Side-chain changes in a minibinder against a DUF3872 protein

The target was a DUF3872 domain-containing protein from Cytophagales.

Target sequence: MKNLLSLILIWLAMGCQSESLDIRANYRIRLNATLPGTALKAHQRYALPLVLLTDSYYSEYGYKLQFYQQTGLGRLEQGSINEHTPVLQKVAVNLPLGMSSWVYIPEAVGASQVILIAQQERGYTQPDTLRLNFQVEP

Starting binder sequence: SRELDELAAALRGFDPDSDADLARVVRAFMRAFAEVLGGNAYDPAYQRSLASQFTTPEDRERLARFLRPWVADQERKQQ

Predicted starting complex, target first:
């Protein structure tokens, strides 16, 4: 009799926790990037501050960034304007939560599009994709 | 630090319908990263670029909900 009641209480408690687990499916991330304008000079180094926001600040999961030069040519580097850690296209790198420092260097004159993808490492959150469109001038 | 105090102050009583409140939060948040961002942390063009991405009160409230515990954690680490 006691063991049956204990099993029922455990089962009910597990049921309540199962409902709270569905909240993680609504967990969202949002990537933001800032540039000083929509016209950039070729071969000039531009600070590209990134801001990663989450619905759950205390998540223990890490985040990754992927960089793609969709049209045009350019390079991304991790760090301050004076640091030079290259970010290779398609190679995921660590992306800090909150604000982080990156540098973009456009290299070809004309229209350019950069794609940045933020994703939770080994998590269930939907990735966030940011498209940056700008002109590169001589 | 002064920058974290300013951000905490901007977040107190934050009104997600106020463009001015958003601008103060964004300015303080960027300035808190001046050692990493250099002069760009103080550049109004960068500040406006970031602020322009939070156009609805819902998005602004999400920003504030992220920043409040972030500020507390940063202040704890400075002690």

All structures and outcomes here were predicted rather than measured, and real binding may differ.

The first round made F29V, Y46M and D59E in the starting binder, the initial parent. Together they likely disfavored complex formation strongly. In the parent, Phe29 lay against target Val51 and Met99, and Asp59 formed a salt bridge with target Arg30. Binder Tyr46 sat among target Thr34, Leu35, Pro36, Ala47 and Pro49, hydrogen bonding to the Ala47 backbone. The variant could not be placed reliably. Losing both aromatic rings may have cost packing, but no single change could be blamed.

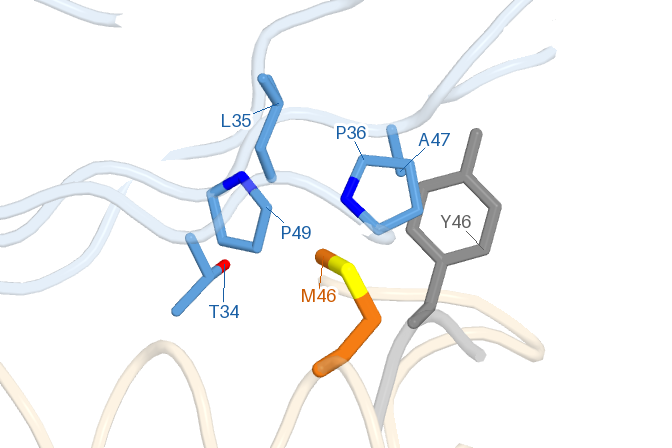
Y46M is shown with the old side chain in gray, the new in orange, and target Thr34, Leu35, Pro36, Ala47 and Pro49 in blue. Each close-up shows one of several predicted models, with close polar atoms joined by dashes; the discussion ignores those that don't recur across predictions.

In round two, R62F may have made the binder more potent than the parent at binding the target. Binder Arg62, in helix 4, had held its positive charge near target Arg28. Phenylalanine instead packed against target Arg28, Arg30, Leu53, Thr54 and Asp55, probably replacing repulsion with useful surface contact. This variant became the parent.

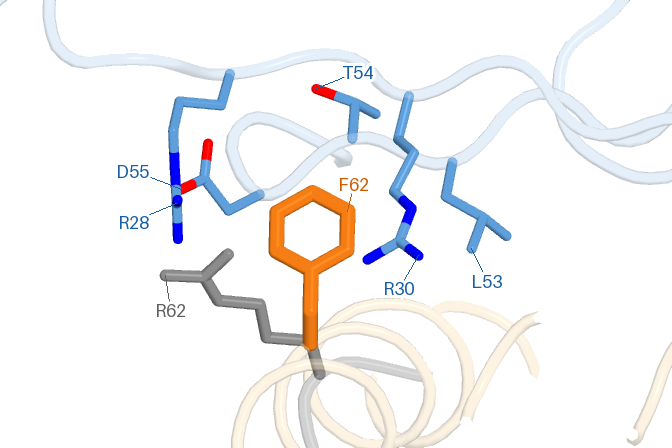
R62F is shown with target Arg28, Arg30, Leu53, Thr54 and Asp55.

For F29W, L37I and Y46T in round three, predicted binding was far lower. Binder Trp29 and Ile37, in helix 2, kept their predecessors' partners. In helix 3, however, Thr46 only grazed target Thr34, and neighboring binder Ser49 lost its contacts with target Thr34 and Leu35. Threonine seemed too short to replace tyrosine, though its effect was not isolated.

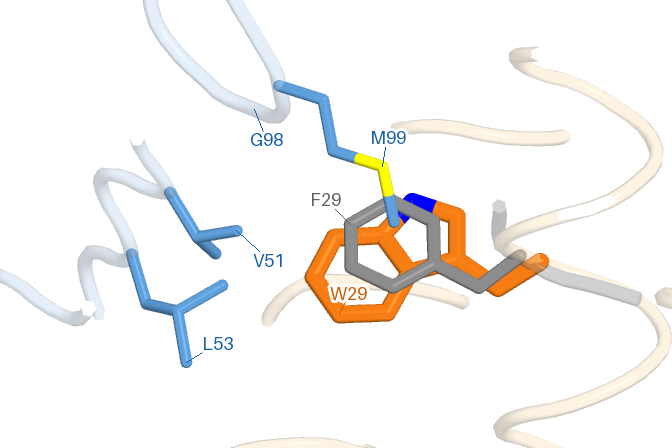
F29W is shown with target Val51, Leu53, Gly98 and Met99.

Engineered into the parent in round four, W70F was predicted to loosen binding. Binder Trp70, in helix 4, had rested against target Tyr57, whereas phenylalanine met target Leu7 and Trp11. Binder Asp73 also lost its hydrogen bond and packing with Tyr57, suggesting that the larger ring helped hold this end of the helix in place.

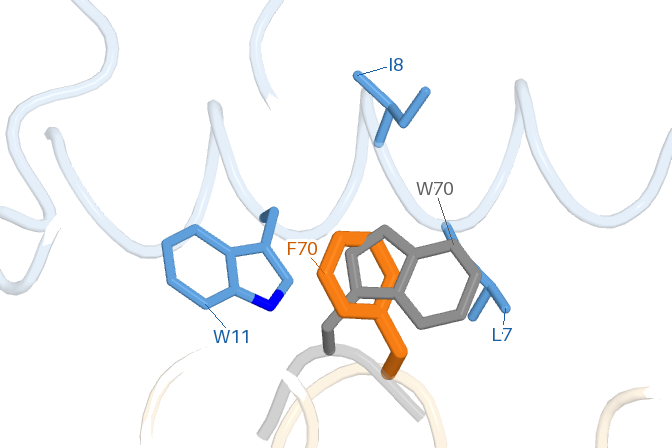
W70F is shown near target Leu7, Ile8 and Trp11, with the old binder laid onto the new pose.

With L37F, F62Q and D73L in round five, the variant likely ranked far below the parent as a binder. The changes replaced Leu37, which had touched target Pro49 and Met99, the recently added Phe62 ring, and Asp73, whose hydrogen bond to target Tyr57 a leucine side chain could not supply. No dependable complex emerged to show which mattered most.

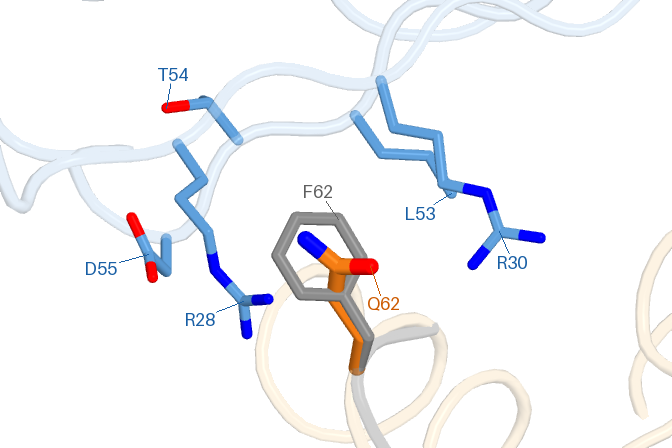
F62Q is shown near target Arg28, Arg30 and Leu53, with the variant laid onto the parent's pose.

Round six combined F29I, F54W and F62H, which likely hindered complex formation severely. Each of these binder phenylalanines, including Phe54 in the loop after helix 3, had contacted target Leu53. Altering their size and polarity together may have disrupted a shared hydrophobic cluster, although the variant's position was too uncertain to tell.

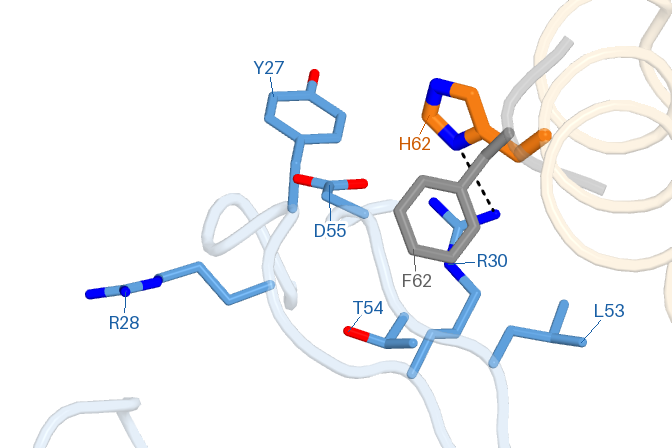
F62H is shown with target Tyr27, Arg28, Arg30, Leu53, Thr54 and Asp55.

In round seven, F33A, Y46N and Q53M were predicted to render the binder far less potent. In the parent, Phe33 covered target Gly98 and Met99, while Gln53 hydrogen bonded to target Arg30, Asn32 and Ala33. The binder shifted, and none of the new residues held a steady contact. Packing and hydrogen bonds disappeared together, so their contributions could not be separated.

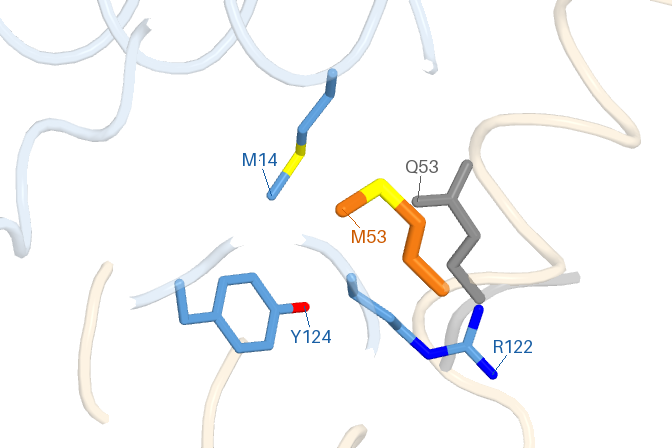
Q53M is shown near target Met14, Arg122 and Tyr124, with the old binder laid onto the new pose.

For L37R, F54A and F62Y in round eight, expected binding was much lower, and no reliable arrangement was found. Arginine brought charge to a position that had faced nonpolar target Pro49 and Met99, alanine removed a ring beside target Leu53, and tyrosine added a hydroxyl to a well-packed ring. Any of these could have contributed.

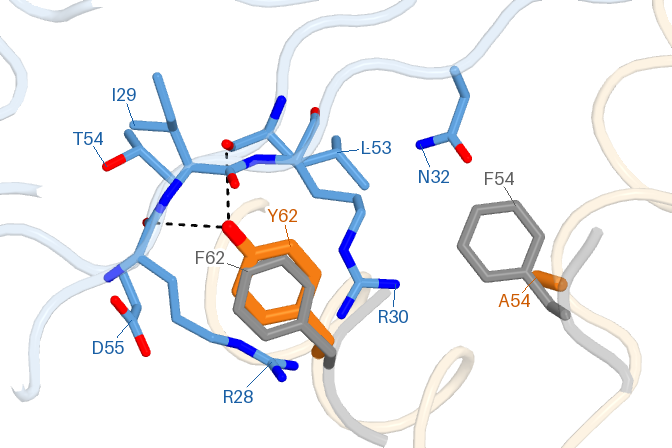
F62Y and F54A are shown with target Arg28, Arg30, Asn32, Leu53 and Asp55.

Introduced alone in round nine, D59F loosened predicted binding greatly. Binder Asp59, in helix 4, had paired with positively charged target Arg30, and phenylalanine could not form that salt bridge. The variant had no trustworthy placement, but the result suggested that the charge pair was important.

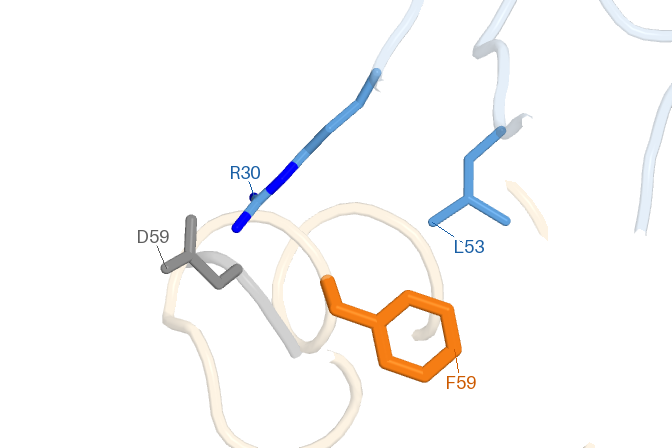
D59F is shown near target Arg30 and Leu53, with the variant laid onto the parent's pose.

With L63S in round ten, the binder likely fell far below the parent. Leu63, in binder helix 4, had packed against target Leu53, which serine scarcely reached. Binder Phe29 also lost touch with Leu53. A small polar side chain probably left this hydrophobic patch poorly covered.

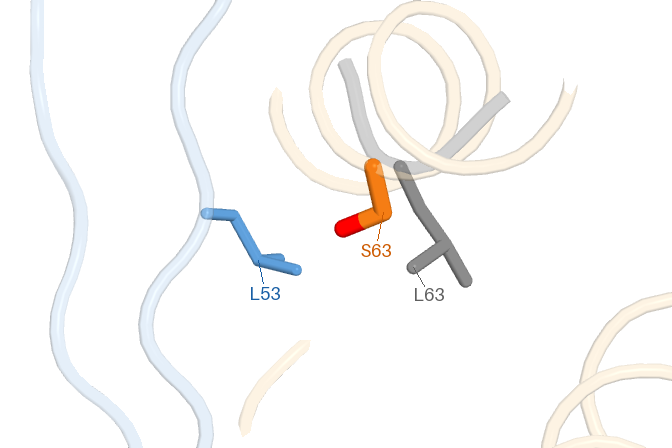
L63S is shown with target Leu53.

In round eleven, F33N likely favored complex formation. The asparagine, in binder helix 2, kept contact with target Met99 but gave up Gly98, and binder Phe29 no longer reached target Leu53. These losses did not explain the gain, though a smaller, polar residue may have sat more comfortably beside the target loop. The variant, carrying R62F and F33N, became the parent.

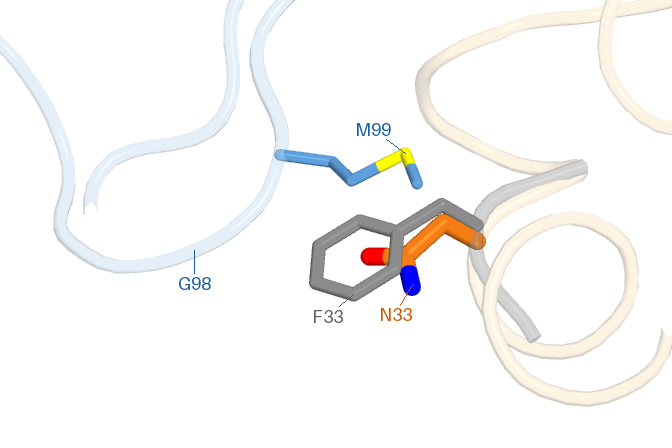
F33N is shown with target Gly98 and Met99.

In round twelve, F66H may have left the binder less potent than its new parent, according to the prediction. Binder Phe66, in helix 4, had touched target Leu53, Thr54, Tyr57, Leu97 and Gly98. Histidine kept all but Gly98 and added a hydrogen bond to the Thr54 backbone. That bond apparently did not repay the cost of a smaller, more polar ring in largely hydrophobic surroundings.

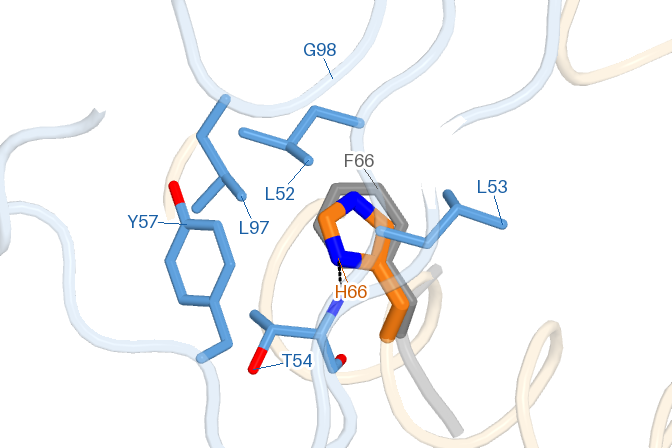
F66H is shown with target Leu53, Thr54, Tyr57, Leu97 and Gly98.

For L37F, Y46F and F66L in round thirteen, computed binding dropped steeply. Although chemically conservative, these changes added bulk beside target Pro49, removed the binder hydroxyl suited to bonding with the target Ala47 backbone, and took a ring away from target Tyr57. The complex was too uncertain to distinguish among these explanations.

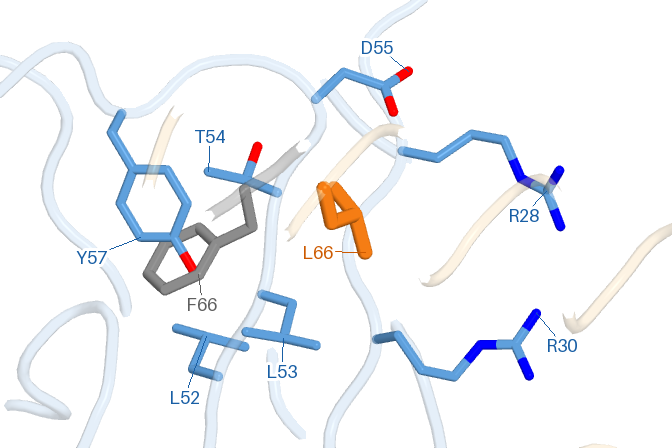
F66L is shown with target Arg28, Arg30, Leu53, Thr54 and Tyr57.

Built into the parent in round fourteen, N40W, D59Y and L63Y were predicted to weaken binding greatly. The binder moved, and its loop residue Trp40 settled against target Ala47. Binder Tyr59 touched target Arg30 without a salt bridge, while Tyr63 found no lasting partner. The result echoed the earlier single changes at positions 59 and 63.

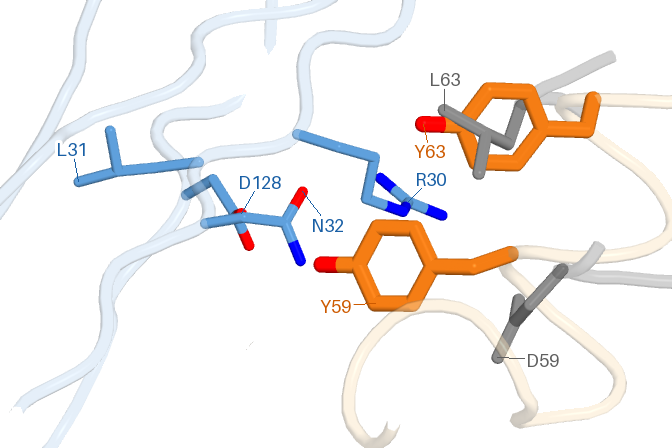
D59Y and L63Y are shown near target Arg30, Leu31, Asn32 and Asp128, with the old binder laid onto the new pose.

With N33W in round fifteen, the variant likely ranked below the parent as a binder. Tryptophan contacted target Gly98 and Met99, as the original phenylalanine had. Both aromatic residues had now fared worse than asparagine, suggesting that bulk against this loop was unhelpful even when it added contact.

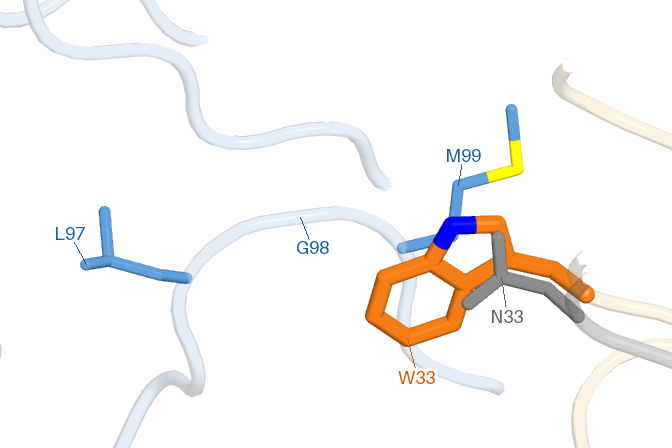
N33W is shown with target Leu97, Gly98 and Met99.

Round sixteen brought N40F, L50E and F66Y, which likely disfavored complex formation by a wide margin. Binder Leu50, in helix 3, had packed against target Thr34 and Val51, but glutamate only brushed Thr34. In the shifted complex, binder Phe40 met target Ala47, Tyr66 lost target Thr54 and Gly98, and Gln53 lost its bond to target Asn32. Charge beside nonpolar Val51 was a plausible cause, but was not tested alone.

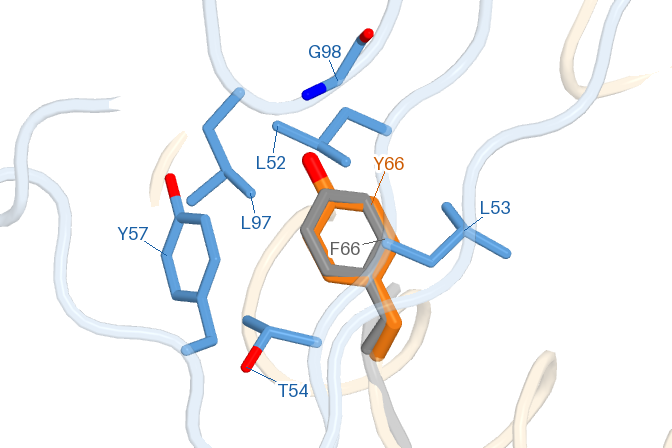
F66Y is shown with target Leu53, Thr54, Tyr57, Leu97 and Gly98.

In round seventeen, V36Q, N40A and S49T were predicted to make the binder more potent than the parent. Val36, in binder helix 2, had rested against target Ser100 and Ser101. Glutamine instead hydrogen bonded to the target Met99 backbone and, through its own backbone, to Ser101. Binder Ala40 lightly touched target Ala47 and Pro49. Binder Thr49 kept serine's bond to the target Leu35 backbone and added packing there, while the backbones of binder Tyr46 and Leu50 gained bonds to target Thr34. Better polar pairing may explain the gain, which belonged to the changes as a set. All three were kept.

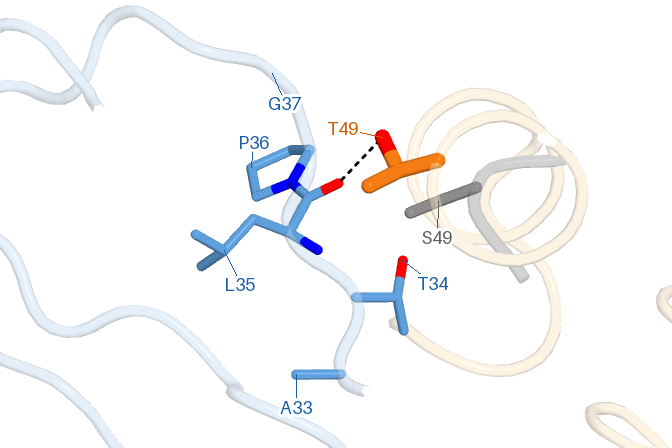
S49T is shown with target Ala33, Thr34, Leu35, Pro36 and Gly37.

The best design overall thus carried F33N, V36Q, N40A, S49T and R62F. It ranked far above the start in predicted binding, and its interface was modelled with confidence.

Final binder sequence: SRELDELAAALRGFDPDSDADLARVVRAFMRANAEQLGGAAYDPAYQRTLASQFTTPEDREFLARFLRPWVADQERKQQ

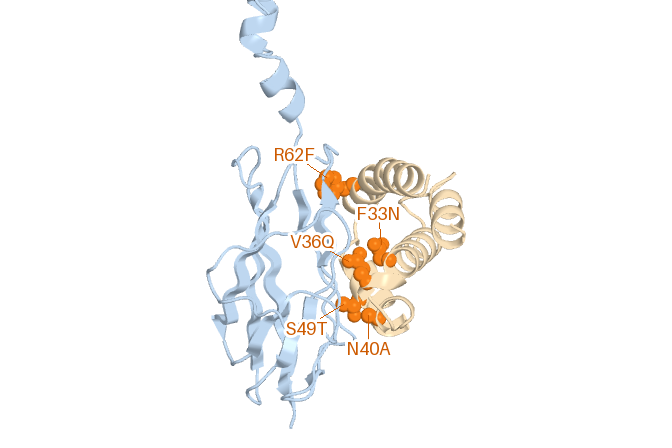
The final complex is shown with the target in pale blue, the binder in pale orange, and side chains that differ from the start as orange spheres.

The predictions favored a binder that covered target Val51, Leu53 and Met99 with nonpolar side chains, supplied by Phe29, Leu37, Leu50, Phe54, Leu63 and Phe66. Single changes gave the clearest guidance in binder helix 4: an acid at 59 for target Arg30, phenylalanine at 62 and 66, leucine at 63, and tryptophan at 70, which met target Tyr57 alongside binder Asp73. In helix 2, asparagine was preferred at 33. Evidence from combined changes also supported keeping binder Tyr46 and Gln53 for their hydrogen bonds and the tyrosine's packing, and adopting Gln36, Ala40 and Thr49 together.

The predictions argued against a positive charge at binder position 62, loss of the acid at 59, small or polar replacements at 63 and 66, a smaller ring at 70, and aromatic bulk at 33. Every variant that replaced Tyr46 also fared far worse, though always in company with other changes.